Design review: a minibinder for Fibrobacter dTTP/UTP pyrophosphatase

The surface this binder covers on the Fibrobacter dTTP/UTP pyrophosphatase is a patchwork of helices, loops and a strand, drawn mostly from the C-terminal part of the chain and partly from near its N terminus. The 67-residue binder meets it with its first helix, the following loop and the start of its second helix. All structures and binding effects here are computed predictions, with no experimental measurements behind them.

Target, possibly one domain of the enzyme: MRTFVLASASPRRSAILSQLKIPFRVEPSDFDETADGLEAEDRSQKFAEGKALDVSRKFPQEYVLGFDTLVCLDGKALGKPKDSQEAVAMLRFLNGKRHKVISGVAIAFGGKIVSSAREVTDVVFRHLTDKFIEEYVASGEPMDKAGAYAIQGQGASLVKSVHGCFYNVVGLPVAKTLDLIAQLGDDNV

Starting binder: NSKIKLLRFLAEFTSELFFRLIEEGFTEIPESSSFSPFLEDLSKKYRSGEIDFDEAAEKFKEYIKSN

Here is the predicted structure of the unmutated complex.
Amino acid sequence: MRTFVLASASPRRSAILSQLKIPFRVEPSDFDETADGLEAEDRSQKFAEGKALDVSRKFPQEYVLGFDTLVCLDGKALGKPKDSQEAVAMLRFLNGKRHKVISGVAIAFGGKIVSSAREVTDVVFRHLTDKFIEEYVASGEPMDKAGAYAIQGQGASLVKSVHGCFYNVVGLPVAKTLDLIAQLGDDNV
Amino acid sequence: NSKIKLLRFLAEFTSELFFRLIEEGFTEIPESSSFSPFLEDLSKKYRSGEIDFDEAAEKFKEYIKSN
Repeated sequence: MRTFVLASASPRRSAILSQLKIPFRVEPSDFDETADGLEAEDRSQKFAEGKALDVSRKFPQEYVLGFDTLVCLDGKALGKPKDSQEAVAMLRFLNGKRHKVISGVAIAFGGKIVSSAREVTDVVFRHLTDKFIEEYVASGEPMDKAGAYAIQGQGASLVKSVHGCFYNVVGLPVAKTLDLIAQLGDDNV
Repeated sequence: NSKIKLLRFLAEFTSELFFRLIEEGFTEIPESSSFSPFLEDLSKKYRSGEIDFDEAAEKFKEYIKSN
């Protein structure tokens, strides 16, 4: 099986690829995520492409996997919180509501996008107290996660239900990723 | 490709197990619970018809409680 370059510093994405026994090494992207004006679903896929392209230009003879994950509610895209105060604000915004988790995935080679896709999963939060939200944020678990929560670990207790792909919420849309890898041919299977 | 198809099935199967746990009110799901040898074996038994999904979910809940 071909060794990929993972254009992500996310330990969750690395863990999933390792568990799938997909060979990889990590080269985090320097892609500037300040682009705006895009709808959340398009933004996540475009950011995944941008991250993959950034790393692909540095390593043009290797296949690069790029990912991006956003939490979206009421037209508002939530990335990683800057600090605990923003994390609390994000969780209060999501509290008791149905939101979308949108991940983009892209494969690049030779400084060009080979393929890309996106996955959408609906997540419903339980009704949470301010005390519970503050205690969860104090744990530190939310600080490197889109929307200030992790569906695994302590953050499972925030969630009432999930409709779609669980791993998409974790940060790697496994089925879409496997589909893109399969499109590269037999050397990747 | 049989390897990719098996991995897709395993991902979908484990995703549905986690949904069942969340809906039943489990307050913490360990990050180490994805794609384990236990879940690979459970998936195999489910695919063969040896167990149904409810049985798989009960076995998974027992596994989580003991680990």

Each design makes one change to the reference, the best binder so far, which at first is the starting sequence.

The first change is p.Thr14Ser, in the binder's first helix, where threonine hydrogen-bonds to the target's Tyr167. The predicted effect on binding is strongly unfavorable, and no reliable bound arrangement emerges. Serine keeps the hydroxyl but lacks the methyl group and rotates more freely, so threonine may be needed to hold that hydroxyl in position.

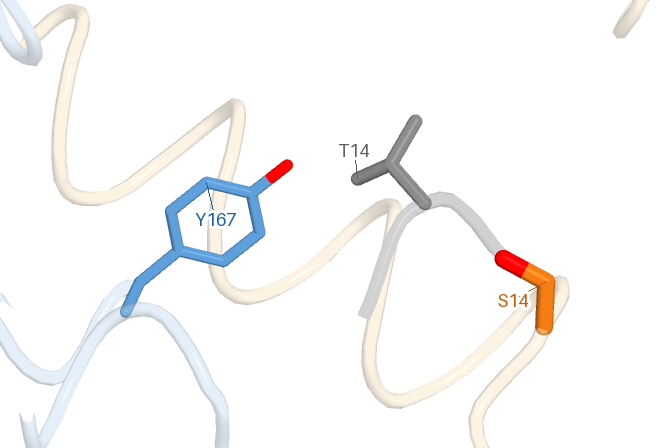
The p.Thr14Ser variant laid onto the reference pose near the target's Tyr167, with the old side chain gray, the new one orange and target residues blue. Only one of the repeated predictions is pictured each time, with dashes for its possible hydrogen bonds; the text follows the consensus of the predictions, so the two can differ.

In the binder's loop, p.Thr27Ile replaces a residue that rests against the target's Ser157 and shares a backbone hydrogen bond with it. After this change, the binder is predicted to show a large loss in affinity relative to the reference. The model cannot place it with confidence. Isoleucine keeps the branched shape but trades the hydroxyl for a larger nonpolar group, which may fit poorly beside a small polar partner.

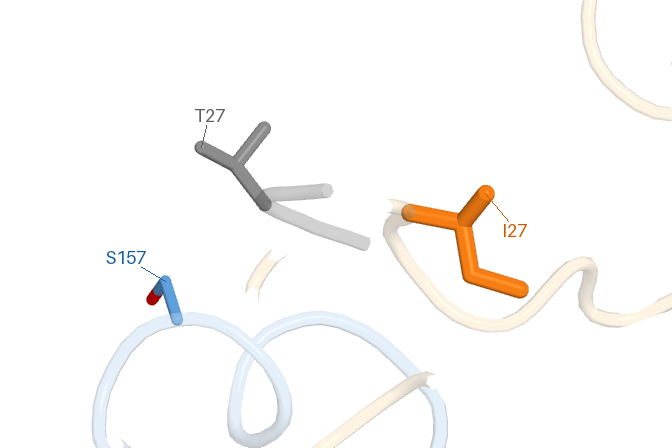
The p.Thr27Ile variant laid onto the reference pose, with the target's Ser157.

Further along the loop, p.Ile29Leu alters a residue that packs against the target's Ala156 and hydrogen-bonds, backbone to backbone, with its Gly153. The predicted outcome is a loss of affinity. Leucine keeps the Ala156 contact and reaches the target's Phe166, but the Gly153 bond disappears, and the binder's Ser34 switches its hydrogen bond from the target's Gln152 to Tyr167. Moving the side chain's branch point probably shifts how the loop sits.

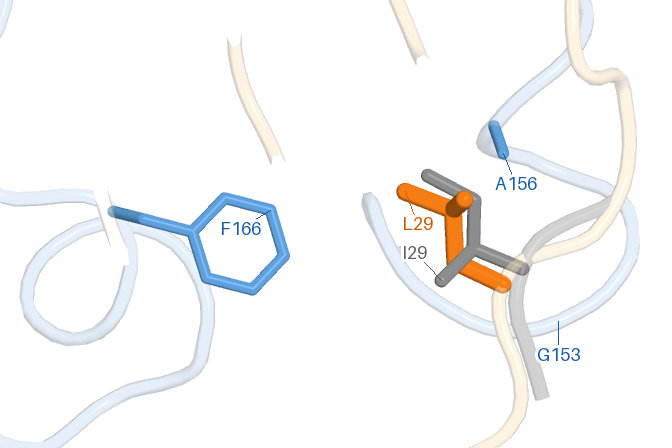
Close-up of p.Ile29Leu with the target's Gly153, Ala156 and Phe166.

In the first helix, p.Leu10Tyr replaces a leucine with no consistent target contact. Given this change, the variant is expected to surpass the reference in binding, and it becomes the new reference. Tyrosine only grazes the target's Leu20 and Tyr167. Elsewhere, the binder's Glu40 gains a salt bridge with the target's Lys21, while the binder's Ser34 lets go of the target's Gln152 and its Phe35 leaves the target's Gln19 and Leu20. The larger ring may reseat the second helix, since its own light contacts hardly explain the gain.

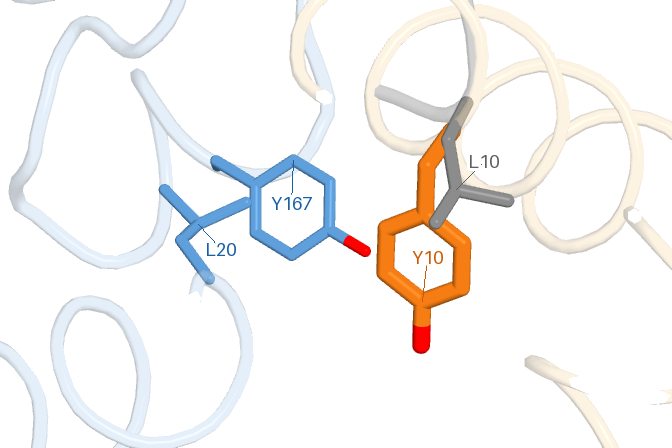
Close-up of p.Leu10Tyr with the target's Leu20 and Tyr167.

Next comes p.Ser36His in the second helix, where serine just brushes the target's Gln19. The modelled interaction is essentially unaffected, so the reference stays. Histidine packs against Gln19 and the binder's Tyr10 settles onto the target's Leu20, but the backbone bond between the binder's Ile29 and the target's Gly153 is lost. These shifts may offset one another, or each may matter little.

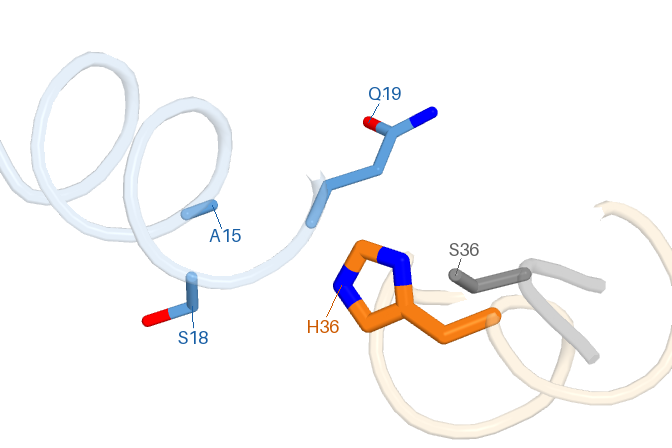
Close-up of p.Ser36His with the target's Ala15, Ser18 and Gln19.

Back in the loop, p.Glu28Leu replaces a glutamate lying against the target's Gly153. For binding, the prediction is strongly unfavorable, with no trustworthy model of the complex. A glycine offers mostly backbone to its neighbors, so a branched nonpolar side chain may be a poor substitute for a charged one that mixes well with water.

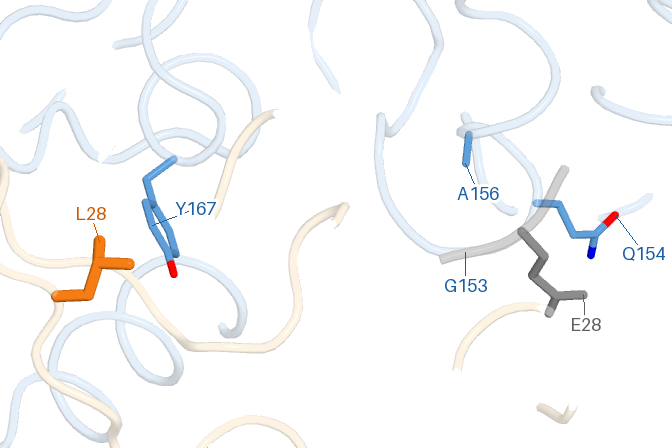
The p.Glu28Leu variant laid onto the reference pose, with the target's Gly153, Gln154, Ala156 and Tyr167.

The change p.Phe18Lys removes a first-helix ring that packs against the target's Phe166. Afterward, the binder is predicted to fall far below the reference in affinity, and its position on the target is uncertain. Lysine probably cannot replace the broad aromatic contact, and its charge would be costly to bury against a phenylalanine.

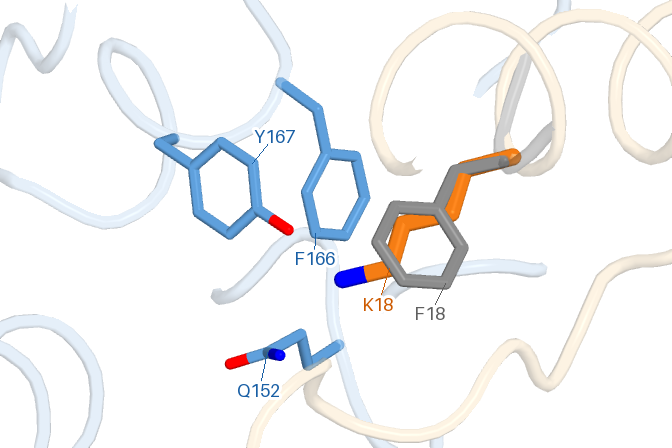
The p.Phe18Lys variant laid onto the reference pose, with the target's Gln152, Phe166 and Tyr167.

The following design applies p.Thr14Ser to the reference carrying Tyr10, in which the binder's threonine still hydrogen-bonds to the target's Tyr167. The predicted outcome is a large loss of affinity, again without a dependable complex. The same result in both backgrounds strengthens the inference that threonine's shape matters along with its hydroxyl.

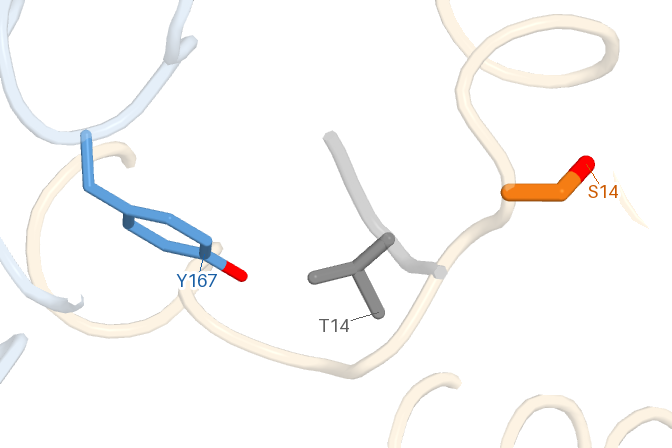
The p.Thr14Ser variant laid onto the pose of the Tyr10 reference, with the target's Tyr167.

Late in the first helix, p.Ile22Lys replaces a residue that packs against the target's Ile151 and Val159 while its backbone hydrogen-bonds to the target's Arg126. This variant is expected to fall far short of the reference in binding. No convincing bound structure is found. The likely reason is that lysine brings a positive charge into a nonpolar site, with an arginine already close by.

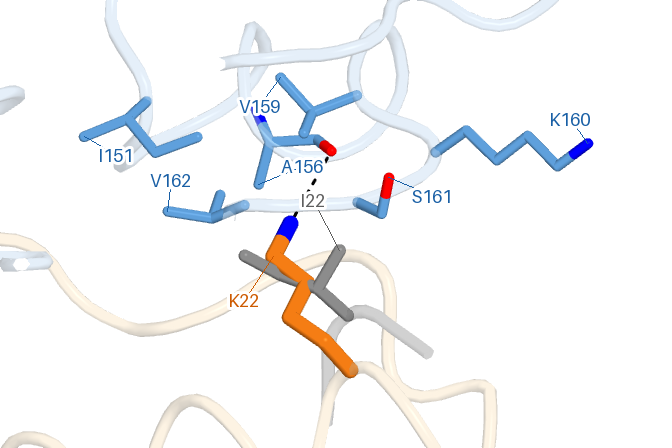
Close-up of p.Ile22Lys with the target's Ile151, Ala156, Val159, Lys160, Ser161 and Val162.

A turn earlier, p.Phe19Asn replaces a binder ring spread over the target's Val162, Gly164, Cys165 and Phe166. The modelled interaction benefits, and the change joins Tyr10 in the reference. Asparagine keeps the Val162 contact and hydrogen-bonds to the backbone of Gly164. The binder's Tyr10 also packs against the target's Leu20, while its Ala11 loses contact with the target's Tyr167. A small amide that satisfies an accessible backbone group seems to suit this spot better than a large ring.

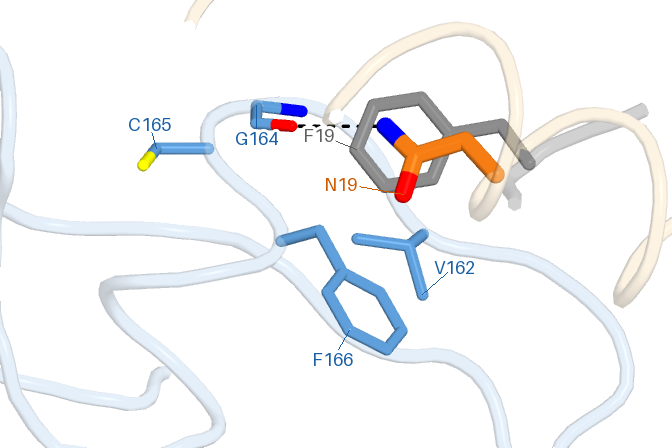
Close-up of p.Phe19Asn with the target's Val162, Gly164, Cys165 and Phe166.

The change p.Glu23Lys reverses the charge of a first-helix residue that only skims the target's Lys160. It has no appreciable predicted effect on binding and is not kept. The new lysine skims Lys160 too, while the binder's Lys3 gains contact with the target's Val189 and its Tyr10 slips off the target's Leu20. Position 23 is probably exposed enough for water to screen either charge.

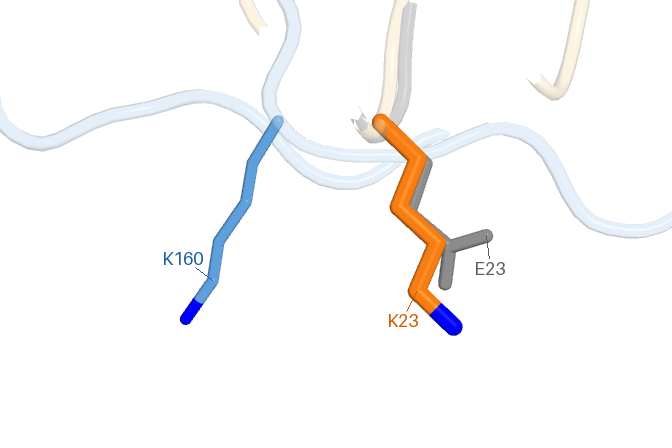
Close-up of p.Glu23Lys with the target's Lys160.

In the loop, p.Phe26Tyr adds a hydroxyl to a ring in slight contact with the target's Ala156. After this change, the binder is predicted to show about the same affinity as the reference, which stays. Tyrosine makes no lasting target contact. The binder's Leu7 leaves the target's Leu20, and its Glu28 packing and Ile29 backbone bond with the target's Gly153 both lapse. The contacts do not explain why these losses cost so little.

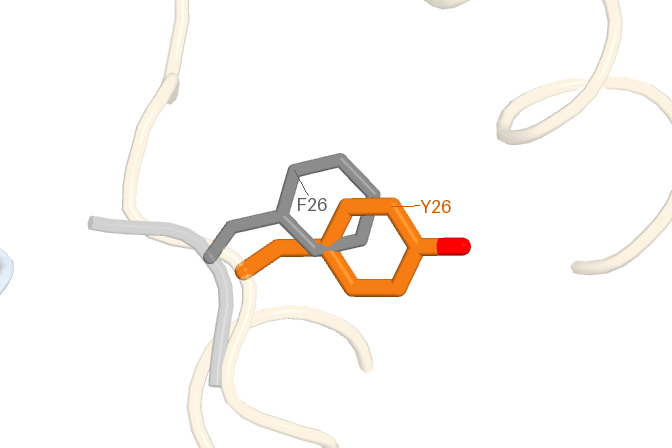
Close-up of p.Phe26Tyr, with no target residue near enough to be drawn.

Also in the loop, p.Glu31Arg replaces a glutamate resting against the target's Gln152. The predicted outcome is little or no change in affinity, and the reference stands. Arginine rests against Gln152 as well, although the binder's Leu7 parts from the target's Leu20. A neutral glutamine can plausibly accommodate a long side chain of either charge.

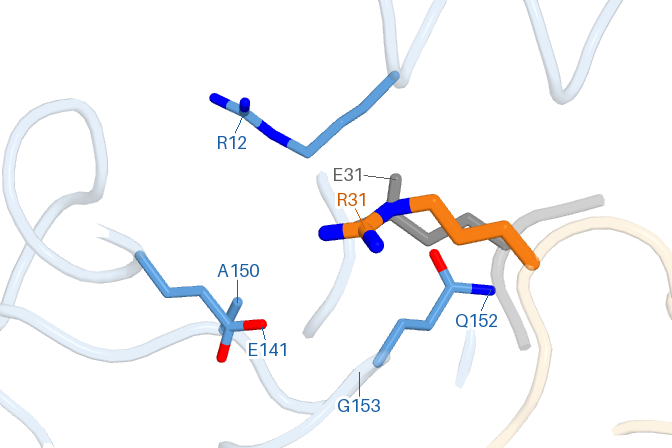
Close-up of p.Glu31Arg with the target's Arg12, Glu141, Ala150, Gln152 and Gly153.

With p.Glu28Asp, the loop residue lying against the target's Gly153 becomes one carbon shorter. The variant is expected to roughly equal the reference in binding and is not carried forward. Aspartate has no persistent target contact. The binder's Phe35 regains the target's Gln19, but its Tyr10, Ile29 and Glu31 lose, respectively, the Leu20 contact, Gly153 bond and Gln152 contact on the target. Set beside the leucine result, this suggests that position 28 needs polar or acidic character more than it needs to touch Gly153.

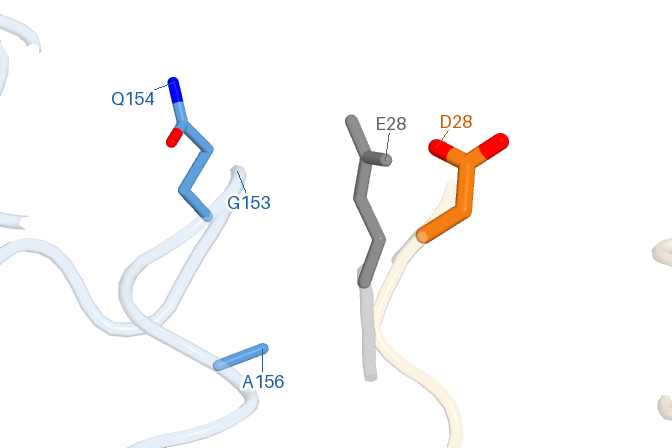
Close-up of p.Glu28Asp with the target's Gly153, Gln154 and Ala156.

In the second helix, p.Ser36Val replaces the serine that brushes the target's Gln19. The modelled interaction benefits, and valine enters the reference alongside Tyr10 and Asn19. It packs against Gln19, while the binder's Arg8 and Glu31 lose contact with the target's Leu178 and Gln152, respectively. Histidine also reaches Gln19 without a predicted gain, so that contact alone is not the explanation. A compact nonpolar side chain may simply fit here with less disturbance.

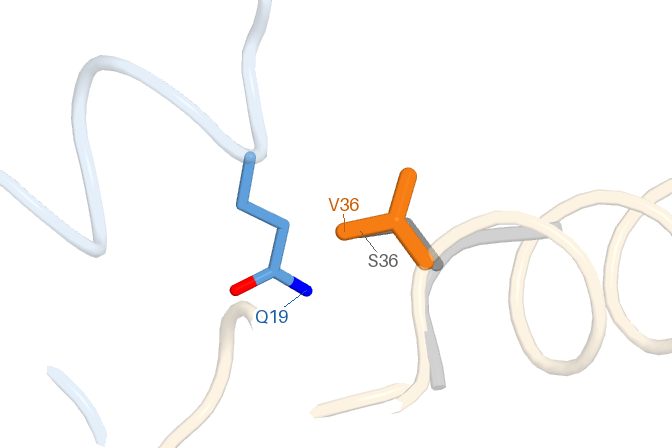
Close-up of p.Ser36Val with the target's Gln19.

Near the start of the first helix, p.Lys3Arg replaces a lysine that touches the target's terminal Val189. The prediction for binding is neutral, leaving the reference as it is. Arginine instead packs against the target's Met1 and hydrogen-bonds to the backbone of its Lys21. At this edge, near both ends of the target chain, one set of contacts seems about as useful as the other.

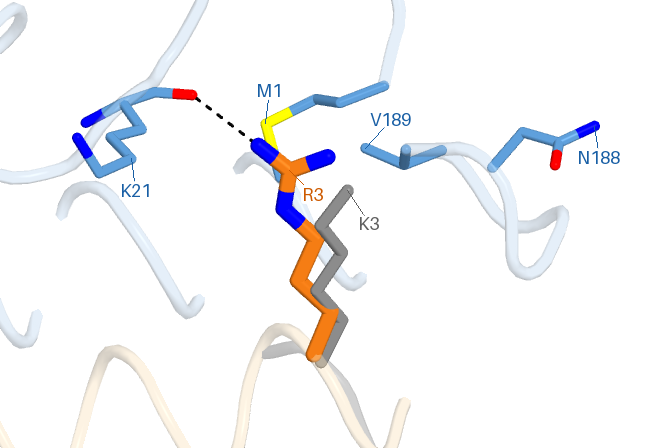
Close-up of p.Lys3Arg with the target's Met1, Lys21, Asn188 and Val189.

The change p.Glu40Asn removes the second-helix charge that forms a salt bridge with the target's Lys21. Afterward, the binder is predicted to be about level with the reference in affinity, and glutamate is retained. Asparagine makes only glancing contact with Lys21. The binder's Lys3 picks up the target's Met1, and its Ile22 trades the target's Ile151 and Phe166 for Ala156 and Ser161. The bridge appears dispensable, so it is unlikely to account alone for the earlier predicted gain from Tyr10.

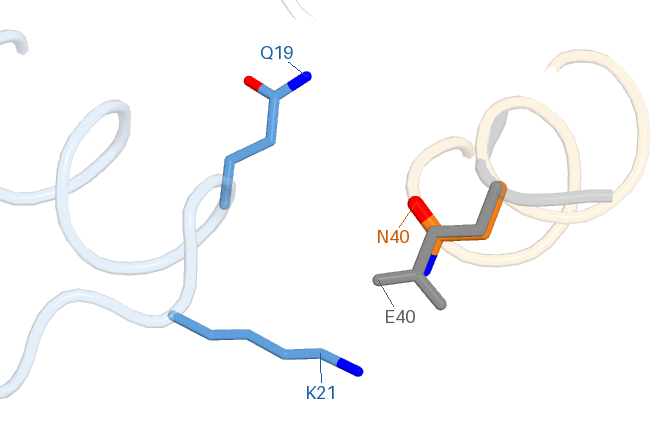
Close-up of p.Glu40Asn with the target's Gln19 and Lys21.

The best design overall is p.Leu10Tyr/p.Phe19Asn/p.Ser36Val. It is predicted to bind far better than the starting binder, and its interface is modelled with confidence. In this complex, the binder's Tyr10 packs against the target's Gln19 and Leu20, and both Tyr10 and the binder's Ser32 hydrogen-bond to Gln19.

Final binder: NSKIKLLRFYAEFTSELFNRLIEEGFTEIPESSSFVPFLEDLSKKYRSGEIDFDEAAEKFKEYIKSN

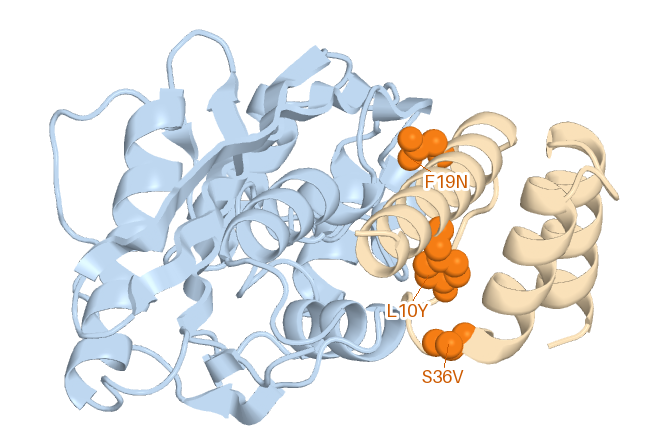
The whole final complex, with the target pale blue, the binder pale orange and the side chains that differ from the start as orange spheres.

Against this target, the predictions favor a first helix with threonine at 14 bonding to the target's Tyr167, an aromatic ring at 18 against its Phe166 and Tyr167, and a branched nonpolar residue at 22 against its Ile151 and Val159. They also favor a small amide at binder position 19 for the target's Gly164 backbone, and tyrosine at 10 and valine at 36 around the target's Gln19 and Leu20. In the binder's loop, they favor threonine at 27, an acidic residue at 28 and isoleucine at 29. The binder's Ile4, Leu7 and Ala11 cover the target's Leu178, Ala182 and Val174, and its Arg8 pairs with the target's Asp179, although no change tests these positions.

Binder positions 3, 23, 26, 31 and 40 tolerate the substitutions tried. The predictions argue against lysine at 18 or 22, against replacing the polar residues at 27 or 28 with bulky nonpolar ones, and against the seemingly conservative swaps to serine at 14 and leucine at 29.